# Tuning a nanobody against a bacterial plasmid stabilization protein

The target is a bacterial plasmid stabilization system protein.

Target sequence: MWQVEYTKRFLKELAALPAEIKSRIEPIVFQFLESDNPFALGYLEKMKGYADKYKIRVGDYRIGLTVDAPTKTLICQRVAHRRDIYRIFP

Starting nanobody, numbered sequentially along the chain: DVQLQESGGGLVQAGGSLRLSCAASGSISSFFVVGWWRQAPGKEREFVARIFLGDDAALADSVKGRFTISIDSAENTLALQMNRLKPEDTAVYYCFAARSRGYWGQGTQVTVSS

Predicted complex (target, then binder):
């Protein structure tokens, strides 16, 4: 079972998102990612050039995650509009 | 390290009311989001209601106008007031809270009979 962690920054950014996008992201990060194999769910895309950085696309928004494989932990680091996310994540 | 305990479930006739409570071992106000999900037999767990930091509350369409979510900081509890209950509200209700991690309670059974 993989665990999911959230940075304070991520949760503040999530809370400030438009309601429609927020309602689509919440099930993913609070419920679905906590699974036996979150990589099989189809949400996670590996970021080129990084061993441990992934993203999730939801509409025009992106969630940036770090994977800690030894502890089976996904860390939700940031969430922002696609035009802004790559300036702040990794 | 965080423990969530639900209470207030039970058997109630259709049209009746129940109030669920969730006690946290730490301060409920330390979480960025708190809420309720439910799971009916043979179905996936589904969203019912949540409060984000402050008063940014949302409820599922199926419960709007009937359920109210609230935080009692003095009692350190999250509450779900459920009115005009229907048989389709029958489910196990789970408390959820998140800060650095997400935490789930063990669930409390709500059964609505006609």

All structures here are computed, and every effect on binding is a prediction drawn from the modelled interface rather than a measurement.

## Across the CDR loops

What does F32A, in the nanobody's CDR1, do to the starting design? Predicted affinity rises, and this variant becomes the reference, the design that mutations are added to and judged against. The phenylalanine lies against the target's K8, L11 and K12, whereas alanine touches only L11. Elsewhere, the nanobody's F52 loses contact with target E26, and its R101 loses a salt bridge to target E5. A gain despite these losses suggests that the bulky ring fits poorly beside the lysines.

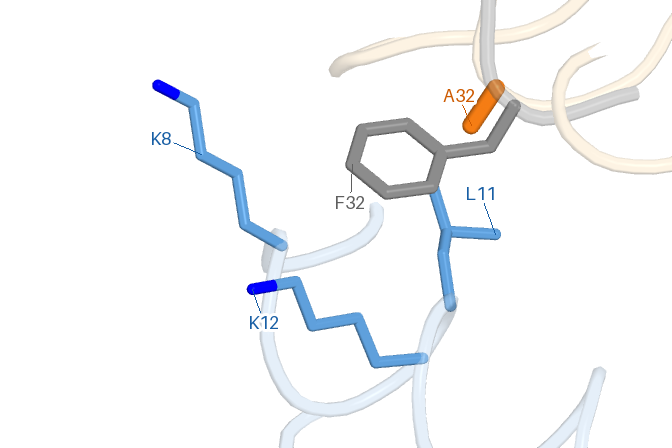
F32A beside target K8, L11 and K12, with the old side chain in gray, the new one in orange and target residues in blue. Throughout, dashed lines are the polar contacts of just the one model drawn; the discussion ignores those that don't recur across predictions.

Does the same trimming help in CDR2, with L53A? Predicted binding is about the same, so the reference keeps its leucine. Neither side chain makes a lasting contact with the target, which probably explains the indifference.

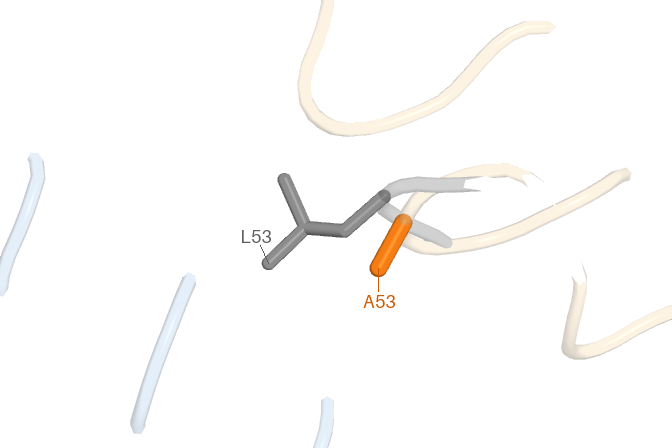
L53A, with no target residue near enough to be drawn.

How do F96H and G102L fare together in CDR3? The pair is predicted to weaken binding and is dropped. Histidine keeps the phenylalanine's contact with target F30 and adds a hydrogen bond to its backbone. Leucine rests on target Y6, F30 and E34, where glycine only grazes V4 and Y6. These added contacts do not explain the loss, and neither mutation can be blamed alone.

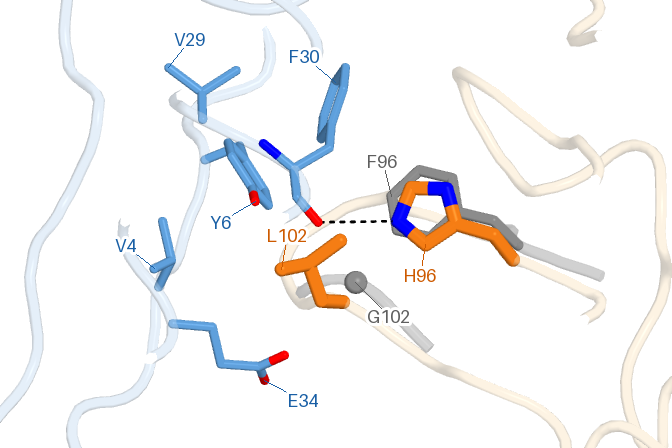
F96H and G102L among target V4, Y6, V29, F30 and E34.

## CDR3 near target Y6, L11 and F30

What comes of the conservative CDR3 mutation R99K? Predicted affinity holds level, and the reference is unchanged. Lysine preserves the positive charge and, like arginine, only brushes target Y6 and L11.

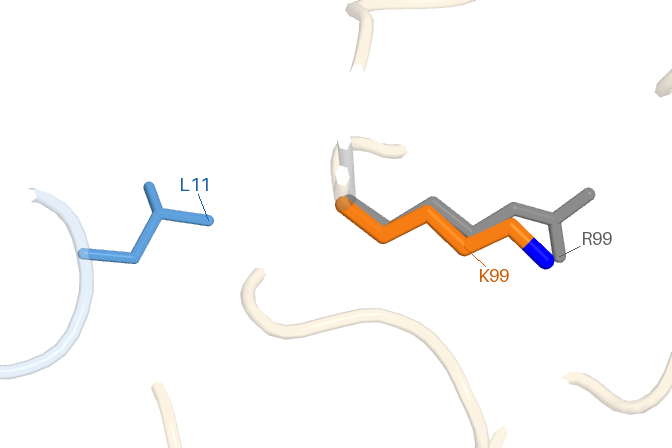
R99K next to target L11.

And if the same position turns hydrophobic, with R99V? The result is a predicted loss, so arginine stays. Valine has the same faint contact with target Y6 and L11, leaving no obvious cause at the interface. A nonpolar side chain that branches close to the backbone may suit this loop less well.

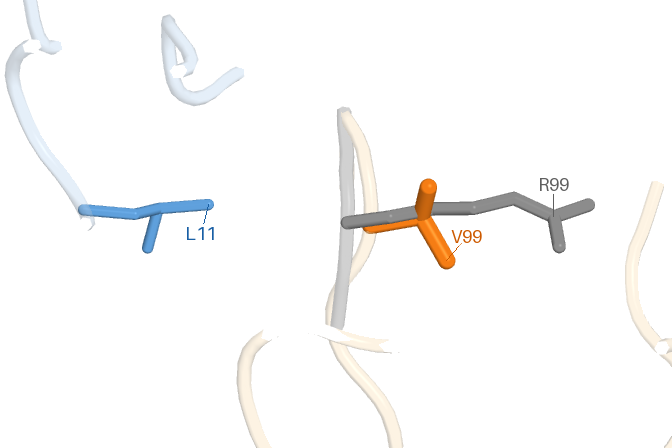
R99V next to target L11.

What does adding a hydroxyl do, in F96Y? It is predicted to diminish binding and is not kept. Both rings sit against target F30, and the variant even gains a hydrogen bond from the nanobody's W104 to target E34. One possibility is that a polar group is costly to bury beside the target's hydrophobic ring.

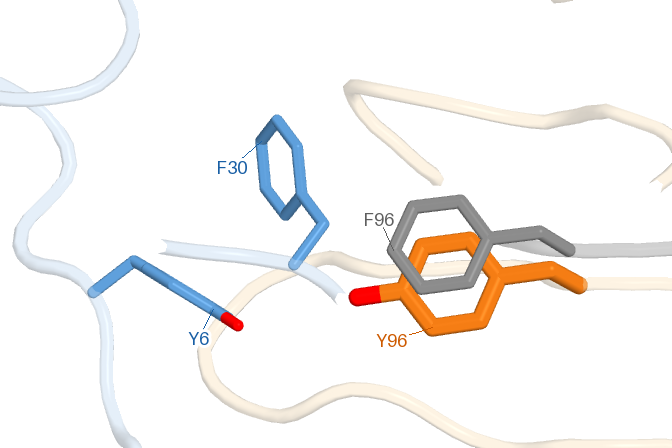
F96Y with target Y6 and F30.

## CDR2 and the target's helices

How does the same swap play out in CDR2, as F52Y? Here it is predicted to strengthen binding, and Y52 joins A32 in the reference. The ring still lies on target L14, A15 and K22, and now also touches and hydrogen-bonds to E26. Tyrosine seems to suit a nonpolar patch with a carboxylate at its edge to receive the hydroxyl.

Other contacts shift too. The nanobody's W37 meets target P27 and its R101 regains the salt bridge to target E5, while its R45 and D56 lose their bonds to target Q31 and K22, respectively.

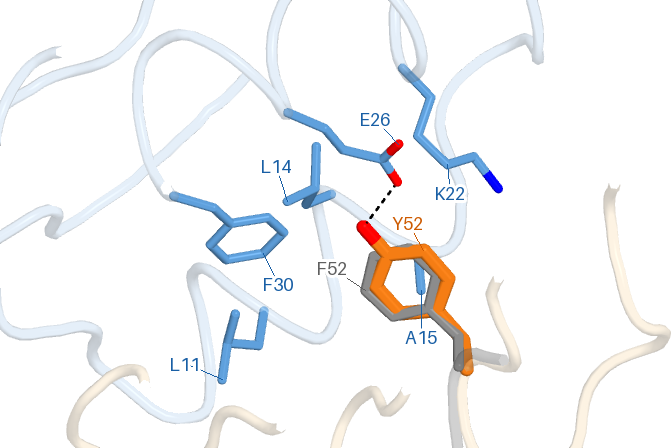
F52Y among target L11, L14, A15, K22, E26 and F30.

What happens when CDR2 takes D55Y and A58E at once? They bring a predicted gain, and both enter the reference. Y55 covers target A15 and A16, where aspartate hardly reaches A15. E58 forms a salt bridge with target K22, where alanine has no stable contact. The nanobody's R50 also picks up hydrogen bonds to target S23 and the A19 backbone, and its W104 bonds to the backbone of target F30.

Both mutations make chemical sense, since alanines on a helix leave room for a ring and glutamate complements lysine. This variant cannot show how much each contributes.

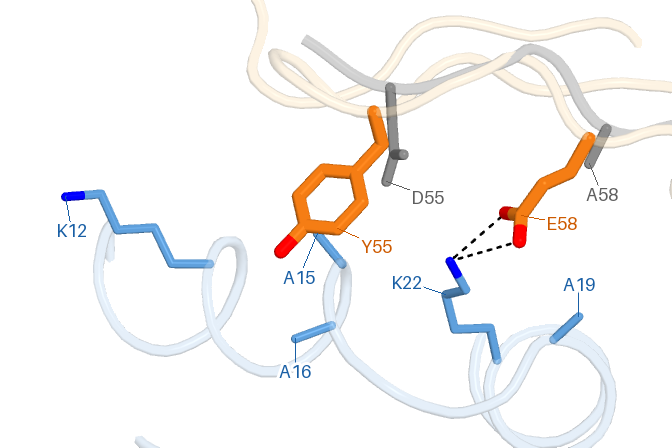
D55Y and A58E with target K12, A15, A16, A19 and K22.

## The CDR3 rim

Does a shorter, neutral side chain change anything, as in R99N? The prediction barely moves, and R99 remains. Asparagine skims target Y6 and L11 just as arginine does. With lysine and asparagine tolerated and valine disfavored, polarity or backbone preference seems to matter more here than charge.

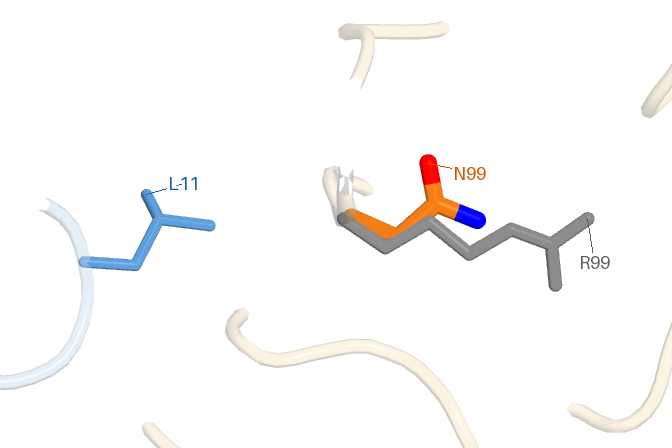
R99N next to target L11.

## Around target K22, E26 and F30

What if an aromatic ring replaces a CDR2 acid, through E58W? Predicted affinity falls, and the reference keeps E58. Tryptophan leans on target A19 but gives up the salt bridge to K22, and the nanobody's R50 loses its hydrogen bonds to target A19 and S23. The glutamate may therefore both pair with the lysine and help position R50.

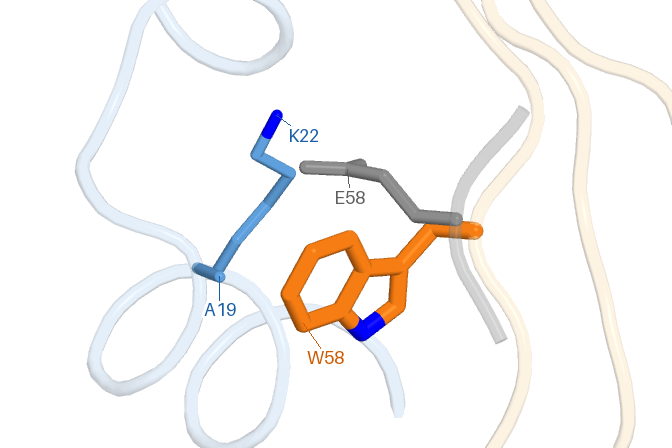
E58W with target A19 and K22.

How does the design respond to R50L, also in CDR2? Binding is predicted to weaken, so the mutation is set aside. Arginine forms a salt bridge with target E26, hydrogen-bonds to S23 and the A19 backbone, and lies along K22 and E26. Leucine retains only nonpolar contact with E26, and the nanobody's E58 now sits close to that like charge. Arginine's polar network appears to outweigh any repulsion from target K22.

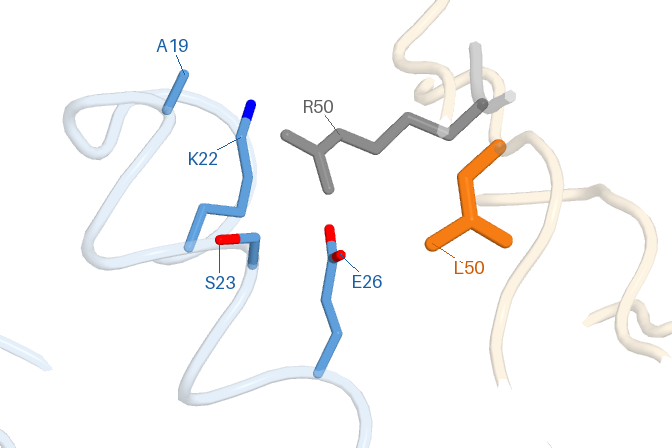
R50L facing target A19, K22, S23 and E26.

What about R50F in CDR2 combined with F96D in CDR3? The predicted loss is large, and neither is carried forward. The nanobody cannot be placed reliably on the target, so there are no new contacts to read. Removing arginine's polar bonds while putting a charge where F96 meets target F30 could harm both patches, though the effects cannot be separated.

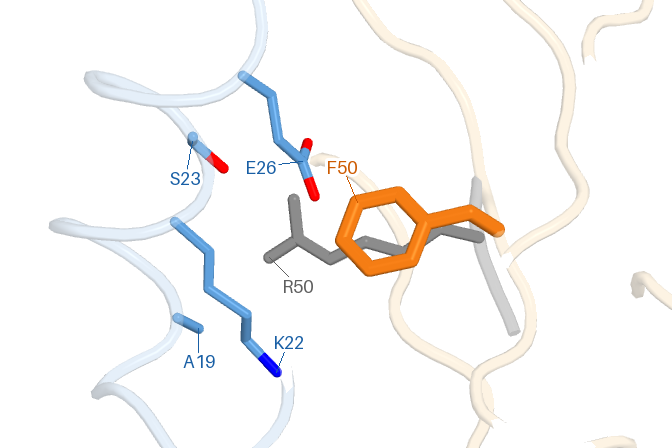
R50F laid onto the earlier design's pose, with target A19, K22, S23 and E26.

What does a flexible side chain do in CDR2, with Y52M? Predicted affinity falls sharply, and tyrosine stays. Methionine still touches target L14, A15 and K22, but loses both the packing and the hydrogen bond with E26. The nanobody's R50 also lets go of the target's A19 backbone and stops packing against K22. Given that phenylalanine also trails tyrosine, the hydroxyl probably matters, and the rigid ring may help organize its neighbors.

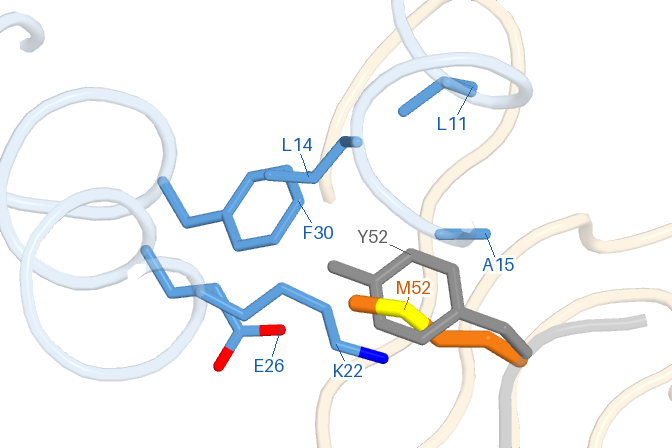
Y52M among target L11, L14, A15, K22, E26 and F30.

How does the largest side chain fare at position 50, in R50W? It is predicted to diminish binding greatly, and R50 is retained. Tryptophan presses against target E26 and F30 but makes none of arginine's polar bonds. The nanobody's V33 and W104 both lose their packing against F30, suggesting that the new ring disturbs the neighboring hydrophobic cluster as well.

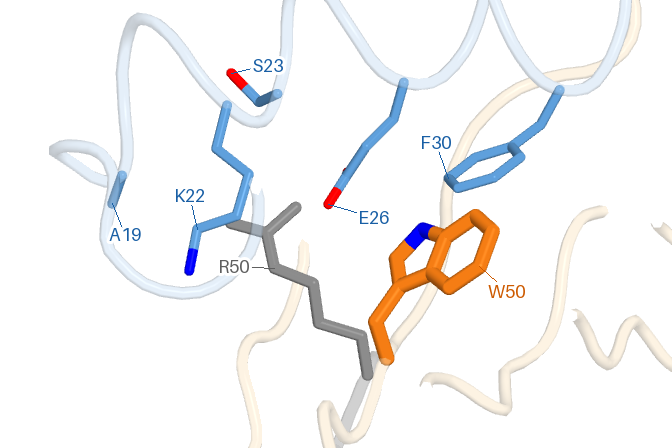
R50W with target A19, K22, S23, E26 and F30.

## CDR3 along the target's strand

Does S100Y in CDR3 make a difference? Predicted binding is essentially unchanged, and serine stays. Either residue hydrogen-bonds to target Y6 backbone to backbone, an interaction that need not depend on the side chain.

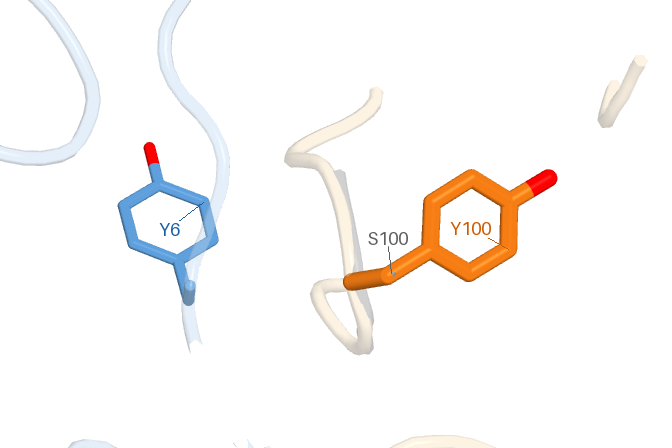
S100Y alongside target Y6.

What is the effect of G102S, further along the loop? Predicted affinity stays about where it is, so the reference keeps glycine. Serine touches target Y6 and hydrogen-bonds to it, where glycine makes only glancing contact. The new bond may simply replace one to water, for little net benefit.

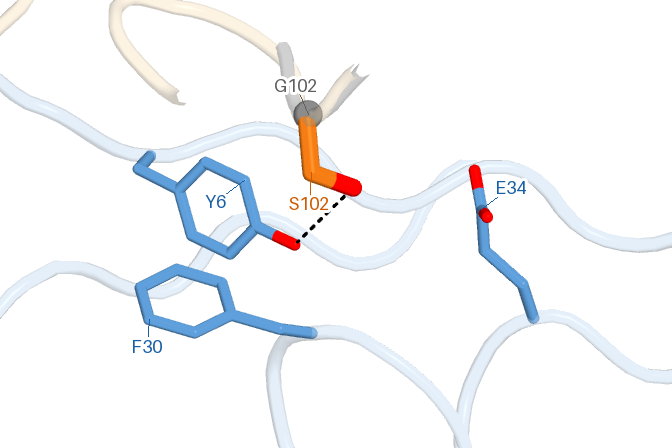
G102S near target Y6, F30 and E34.

How do the CDR3 mutations F96V and R101L work together? They are predicted to weaken binding severely, and both are discarded. In the reference, F96 rests on target F30 and R101 hydrogen-bonds to target Q3, but the variant yields no trustworthy binding geometry. Valine may be too short for the first role and leucine's side chain cannot fill the second, so either could be responsible.

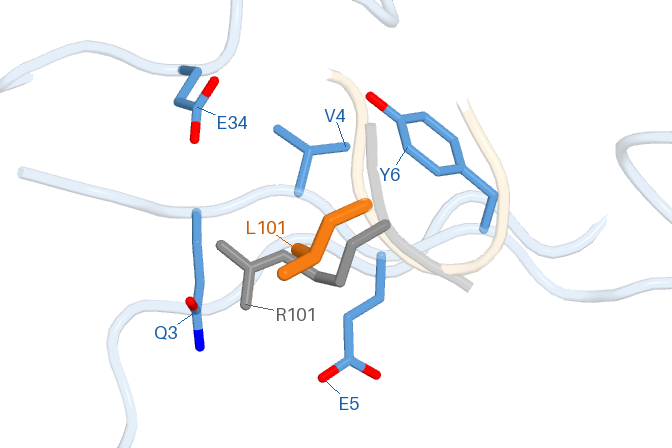
R101L with target Q3, V4, E5, Y6 and E34.

## The whole interface

The best design carries F32A, F52Y, D55Y and A58E, and its predicted binding is far stronger than the starting nanobody's, with a confidently modelled interface.

Its sequence: DVQLQESGGGLVQAGGSLRLSCAASGSISSFAVVGWWRQAPGKEREFVARIYLGYDAELADSVKGRFTISIDSAENTLALQMNRLKPEDTAVYYCFAARSRGYWGQGTQVTVSS

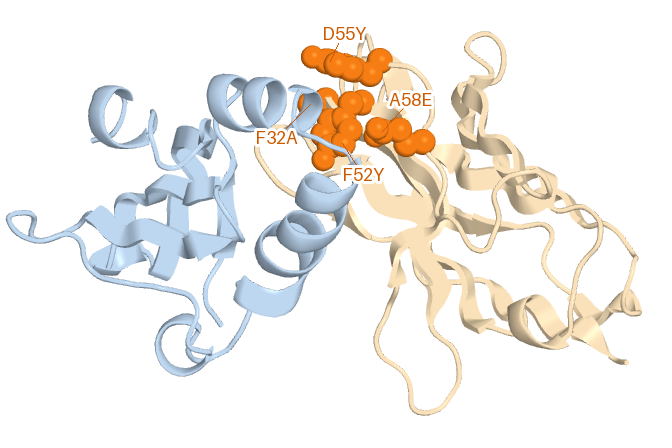
The final complex, with the target in pale blue, the nanobody in pale orange and side chains that differ from the start as orange spheres.

The predictions favor a CDR2 that matches both the charged and nonpolar parts of the target's helices. That means arginine at 50 and tyrosine at 52 bonding to target E26, and glutamate at 58 pairing with target K22. Tyrosine at 55 covers target A15 and A16, though its own contribution is untested.

Beyond CDR2, they favor a small residue at 32 and phenylalanine at 96, which joins the nanobody's V33 and W104 around target F30. CDR3 meets the target's strand through the backbone at 100 and a hydrogen bond from R101, while positions 53, 100 and 102 show some freedom.

The predictions argue against hydrophobic replacements at 50 or 58, methionine at 52, tyrosine at 96 and valine at 99. Extra contacts alone do not reliably raise predicted affinity, least of all when they displace the polar network around target K22 and E26.